Side-chain replacements in a nanobody against an SRPBCC domain protein

The target is an SRPBCC domain-containing protein from Gammaproteobacteria: MRRELFADVTIAARPDEVWHVLVDLSSWPRWNPVVREVDGQLETGHMLSLTVEEGGRSRRLQAECMRVLPAQELSWLRRWHVPGLLDSEERLVLEEVEEGATRLLVRQRLSGILLPFLWRRLRPRLGRAGWQVAKAVKAAAEQ

The starting nanobody, numbered sequentially along its chain, is: DVQLQASGGGSVQAGGSLRLSCVASQNLSGDVILGWYRQVPGSQRERVALISESGPYYAGSVEGRFTISRDNAKNSIYLQMNNLKPEDSAVYYCRALWRGVYWGQGTQVTVSS

Co-folded model of the target and the binder:
């Protein structure tokens, strides 16, 4: 079973300027209300340790960095405890829609044996989180 | 590299239907997101519908009226637009997000009251 969620915003900044915000991992606690910390290197195949805040609780998650395409795409795959139980892929895609303006598409793709039992609870939470991240990146990139 | 050709636009009265087609110049295998966007003069492009291997996603304003579909054998995606409203009038663009971002040429849809 697979499910996807999408959020998108248009940012008054060039793709390379938005990219700079995304790859500056030390800055994430200042602007990202969902992913509070990211430890590791943004290189394909490297493991990242993410601190995610949900409902007043912090959770530490492991993710594998998948794609790092400068000014185009950043993605990682998160496994919830054991691979195949519940996995999520986050994909942040940048595209220039006119000079000086970038569309950011945030895709969340979920799969795993537990997903049919959790989807009704996860959908609204992850949907809000995706929109929060998109808006936060927009605000940070437009400063 | 990848060329997208959109077609099927035109003029219809409110309540009518149109089917947009978009043909890619090559097979887009693997993790790909295909879709339709639209733009009204003076505004930025807005997402209408997306399709991936996990299925379709629709903007709230078109859900239940529009259907996106994909025919991999023909390297094509389609947008069936039913119960059209004047606010659906726009230039419609197809897009492929694959190894890069590829846009088709726009096709005009005009819905009169």

All structures and outcomes here are computed predictions, and none has been tested in the laboratory.

1. We begin with S52K in the nanobody's CDR2, where the serine hydrogen-bonds to target E4. Predicted affinity falls sharply, and the starting design remains our baseline. The mutant cannot be placed reliably on the target. Lysine might seem a natural partner for glutamate, but this spot probably has room only for a small side chain.

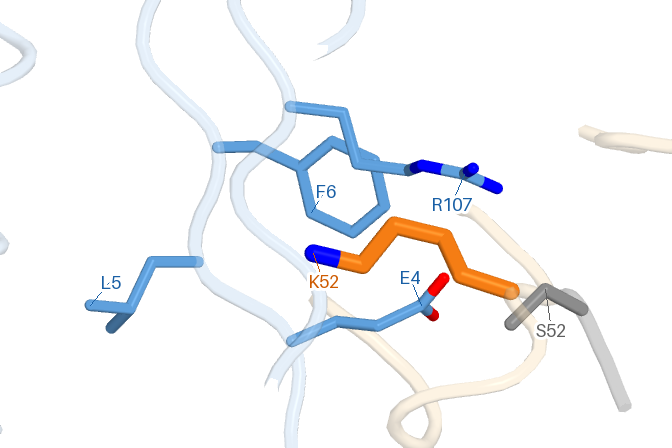
S52K is overlaid on the baseline's pose, with the old side chain gray, the new one orange, and target E4, L5, F6 and R107 blue. In every panel, a dashed line is a polar contact in that particular model; the description keeps to bonds found in a majority of the models.

2. Next is R99N in CDR3, replacing an arginine that just grazes target R67 and Q72. Predicted binding is reduced, so we keep the arginine. No dependable arrangement of the complex emerges, and such faint original contacts do not explain the loss.

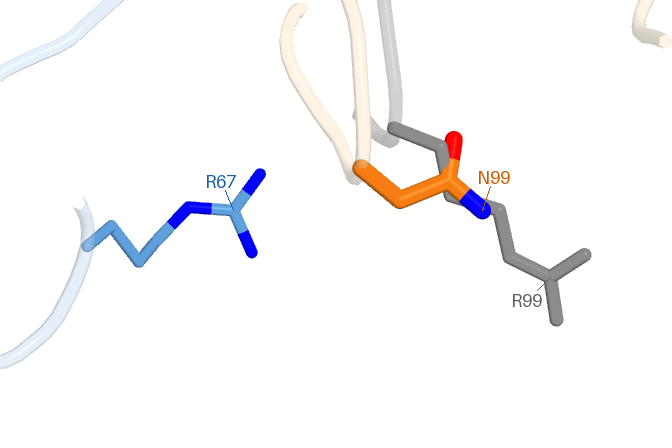
R99N is shown beside target R67.

3. This mutant combines I33D in CDR1 with R99Y and V101L in CDR3. I33 rests against target R107, R99 brushes target R67 and Q72, and V101 lies against target E95. Predicted affinity is lower, and the baseline stands. The new contacts are uncertain. Aspartate could in principle pair with R107, but losing the nonpolar isoleucine may cost more, although any of the replacements could be responsible.

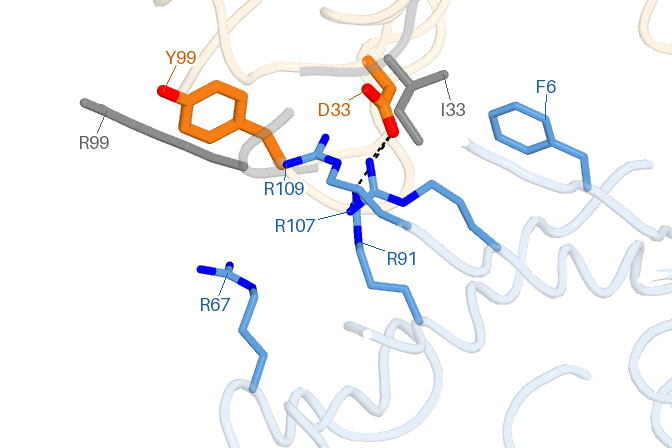
I33D and R99Y appear with target F6, R67, R91, R107 and R109.

4. Now we try L97I in CDR3, where leucine sits against R91 and V93 on a target strand. The mutant is expected to be a weaker binder and is set aside. Its position on the target is unresolved. Isoleucine branches closer to the backbone, a shape that may fit less well among the neighbors it has in this baseline.

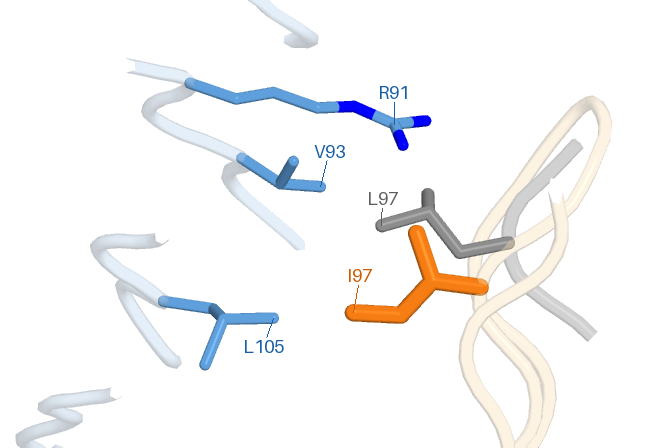
L97I is drawn with target R91, V93 and L105.

5. R95I replaces the CDR3 arginine that forms a salt bridge with target E95. Predicted affinity falls, leaving the baseline as it is. There is no trustworthy picture of the new contacts. Losing the bridge is one possible cause, but so is putting a branched, nonpolar side chain beside the target's glutamate.

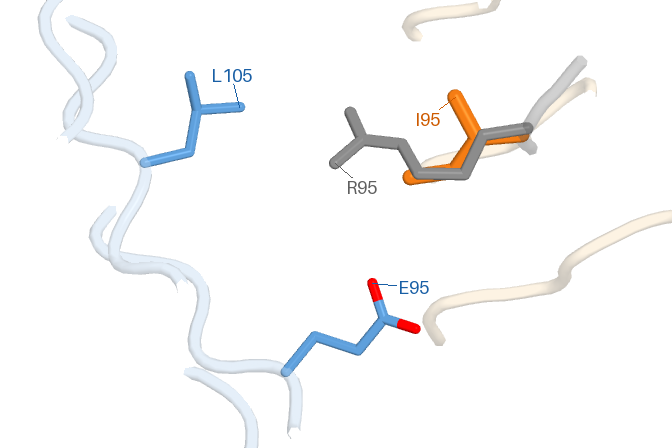
The nanobody's R95I is seen with target E95 and L105.

6. In CDR2 we pair L50I with Y57L, at positions that both lean on target F6. Predicted binding is reduced, and the pair is not adopted. The mutant finds no clear placement. Reshaping both side chains may loosen the fit around the phenyl ring in this setting, but we cannot separate their effects.

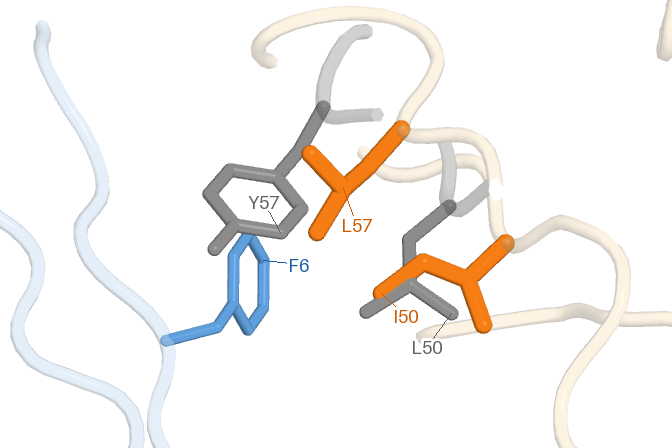
L50I and Y57L are shown with target F6.

7. W98Y changes a CDR3 tryptophan that makes only glancing contact with target R91. Predicted affinity is lower, so tryptophan stays. The mutant's binding geometry is uncertain, and the contacts offer little explanation. The larger ring might help support the loop itself.

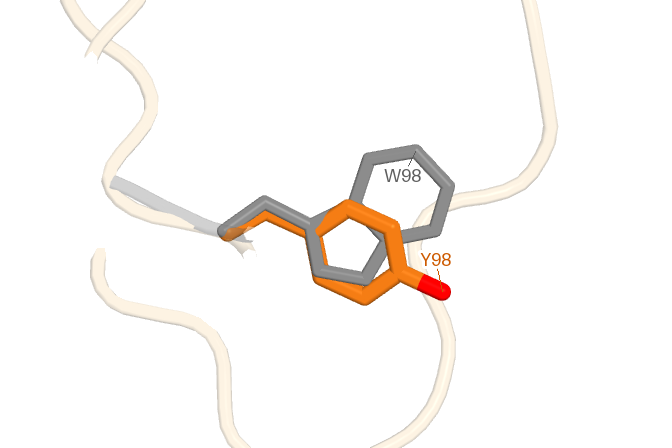
W98Y is shown with no target residue near enough to draw.

8. Here L50I, I51W and G55D come together in CDR2. L50 lies against target F6, while I51 and G55 have no consistent target partner. Predicted binding is improved, and this mutant becomes the baseline. The nanobody shifts on the target: I50 still meets F6, W51 skims it, and D55 contacts target L5 and forms a salt bridge with R123 on a target helix. Nanobody I33 gains contact with target L105, while E53 loses its bridges to target R2 and R109. The new charge pair plausibly helps, though this mutant alone cannot assign the credit.

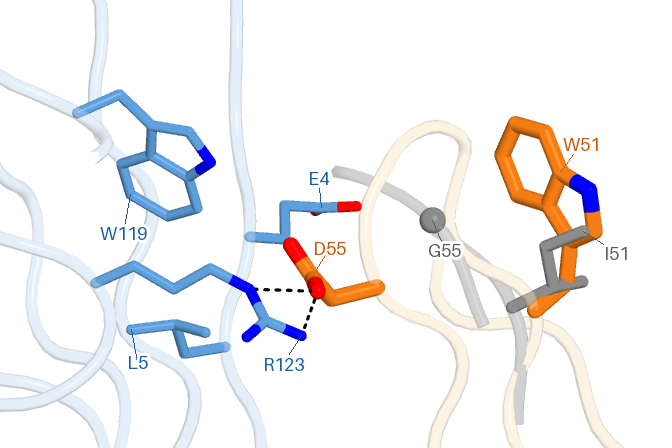
G55D and I51W appear with target E4, L5, W119 and R123, with the previous nanobody overlaid on the new pose.

9. We next combine I33S and Y57W. In the baseline, I33 touches target L105, and Y57 lies against target F6 and D8, hydrogen-bonding to the latter. This mutant is expected to be a much weaker binder, and we discard it. With no reliable complex to inspect, we can only suggest that serine gives up useful nonpolar contact, that tryptophan is too bulky, or both.

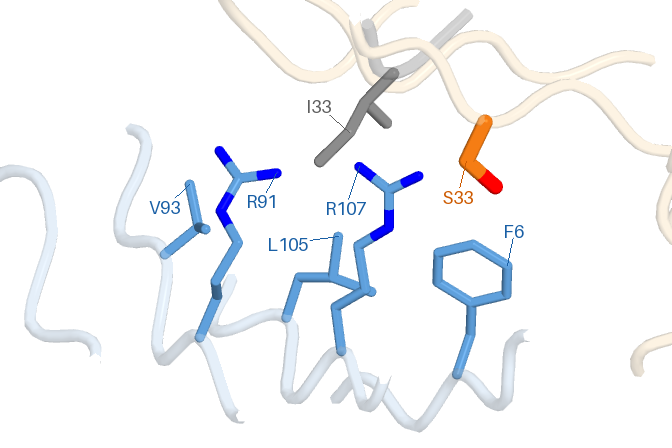
I33S is drawn among target F6, R91, V93, L105 and R107.

10. D31M and D55F replace aspartates in CDR1 and CDR2. D31 forms salt bridges with target R67, R91, R107 and R109, while sitting near the like-charged target E89. D55 touches target L5 and pairs with target R123. Predicted affinity falls steeply, and both aspartates stay. The new contacts cannot be established. Nonpolar side chains probably suit these arginine-rich patches poorly, though each replacement's share is unknown.

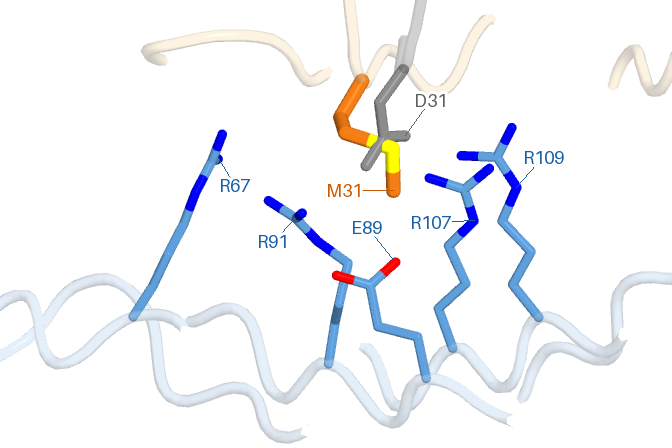
D31M is shown with target R67, E89, R91, R107 and R109.

11. Back in CDR3, we combine R95N with L97I. Nanobody R95 is paired with target E95, and L97 rests on target V93. Predicted affinity rises greatly, and both replacements join the baseline. N95 has no persistent target contact, while I97 still meets V93. Over in CDR2, S54 gains a hydrogen bond to the backbone of target R2, D55 a salt bridge with target R3, and Y57 contact with target A7. Framework R47 no longer sits close to the like-charged target R103. The bridge to E95 is thus dispensable here, and a small polar residue may let the interface settle better. Since L97I alone lowers predicted affinity in the starting design, either asparagine drives the gain or the changed surroundings favor isoleucine.

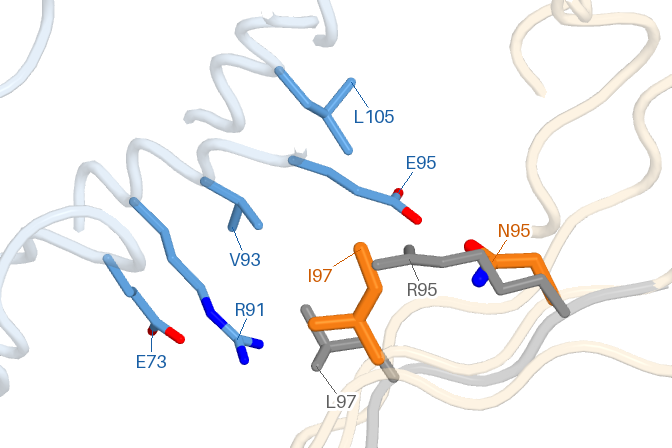
R95N and L97I appear with target E73, R91, V93, E95 and L105.

12. Y57H replaces a tyrosine that now touches target F6, A7 and W131 and hydrogen-bonds to target D8. Predicted binding is greatly reduced, and the baseline holds. Of those partners, H57 keeps only F6, and new polar contacts from nanobody S52 and E53 evidently do not compensate. The smaller, more polar ring probably covers the nonpolar patch at F6 and W131 poorly.

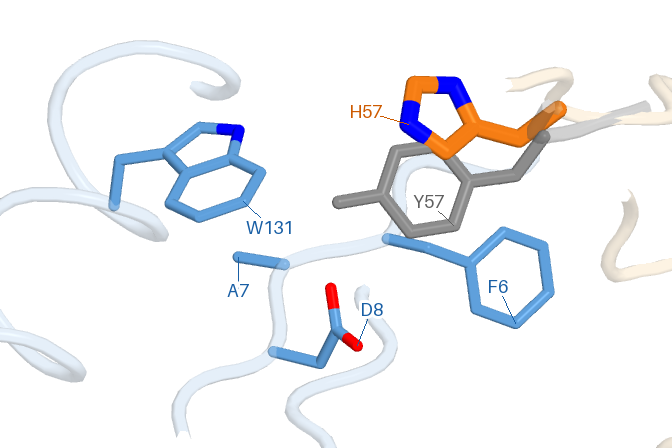
Y57H is seen with target F6, A7, D8 and W131.

13. D55G restores the original glycine, replacing an aspartate that lies against target R3 and E4 and forms a salt bridge with R3. Predicted affinity is much lower, so we retain D55. Glycine makes no lasting target contact, and nanobody Y57 loses touch with target A7. This single replacement isolates the aspartate's value, which likely comes from its charge, although glycine may also make the loop too flexible.

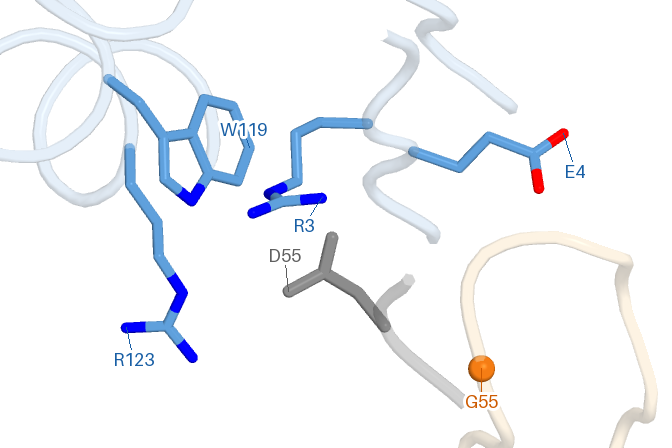
D55G is drawn with target R3, E4, W119 and R123.

14. Now we make Y57L alone, again replacing the tyrosine that contacts target F6, A7 and W131 and hydrogen-bonds to target D8. Predicted affinity is higher, and leucine enters the baseline. L57 keeps F6 and W131 but gives up A7 and D8, while nanobody S52 and S54 switch their hydrogen bonds to the backbone of target E4. Comparison with histidine suggests that nonpolar contact spanning F6 and W131 matters more than a ring or the D8 bond. Mutant 6 also carries I50 and L57, so the benefit apparently depends on other replacements made since.

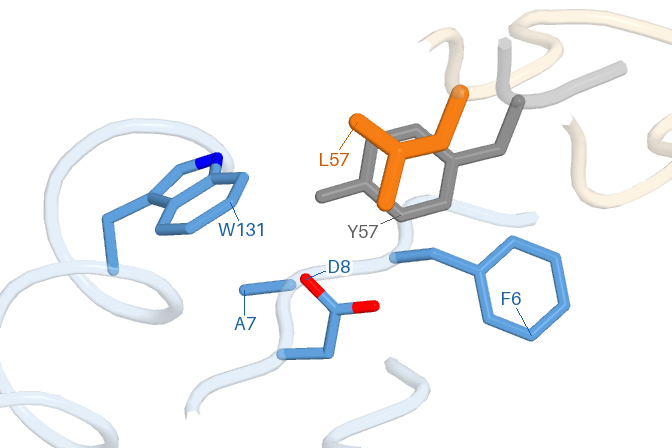
Y57L is shown with target F6, A7, D8 and W131.

15. This mutant brings together I33L, S52D and D55G. I33 nestles against target F6, L105 and R107. S52 touches F6 and hydrogen-bonds to the backbone of target E4, and D55 contacts target L5 and pairs with target R123. Predicted binding is strongly reduced, and the baseline stays. No convincing placement emerges. Losing D55 probably hurts, as in mutant 13, and D52 may repel E4, while the effect of I33L cannot be separated.

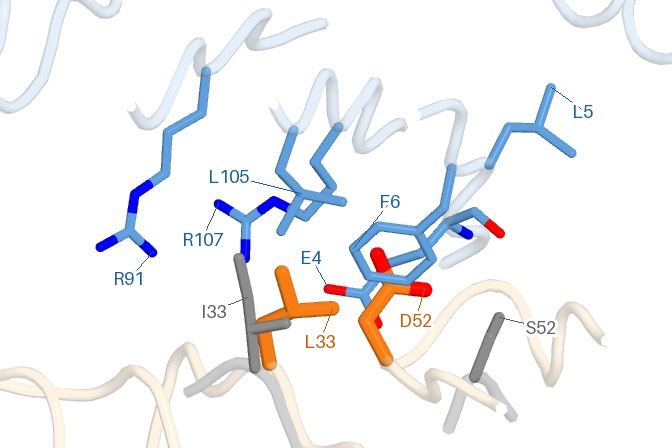
I33L and S52D are overlaid on the baseline's pose with target E4, L5, F6, R91, L105 and R107.

The best design overall is mutant 14, carrying L50I, I51W, G55D, Y57L, R95N and L97I. Its interface is modelled with confidence, and it is expected to be a much stronger binder than the starting nanobody.

Its sequence is: DVQLQASGGGSVQAGGSLRLSCVASQNLSGDVILGWYRQVPGSQRERVAIWSESDPLYAGSVEGRFTISRDNAKNSIYLQMNNLKPEDSAVYYCNAIWRGVYWGQGTQVTVSS

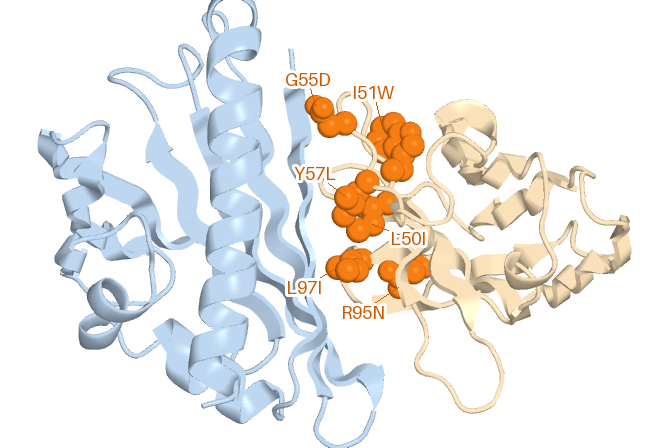
The whole final complex shows the target in pale blue, the nanobody in pale orange, and the side chains that differ from the start as orange spheres.

So what does this target want? The predictions favor a nonpolar core around target F6, with acidic side chains facing the nearby arginines. Nanobody I33, I50 and L57 supply that core, with I33 also reaching target L105 and R107, and L57 reaching target W131. Nanobody D31 pairs with target R91, R107 and R109, and D55 with target R123 or, in some models, R3. Small serines at nanobody positions 52 and 54 hydrogen-bond to the target's backbone at E4.

The framework adds contacts whose importance these mutants do not test: Y37 with target R103, Q44 with target E98, R47 with target D8, and W103 with target E95. In CDR3, the predictions favor N95 together with I97, and keeping W98 and R99 despite their sparse contacts.

On the nanobody, the predictions argue against lysine at 52, glycine at 55, histidine at 57 and isoleucine at 95. Less certainly, because the evidence comes from combined replacements, they disfavor polar residues at 33, aspartate at 52, tryptophan at 57 and nonpolar residues at 31 and 55. They also favor retesting modest replacements once the surrounding interface has changed.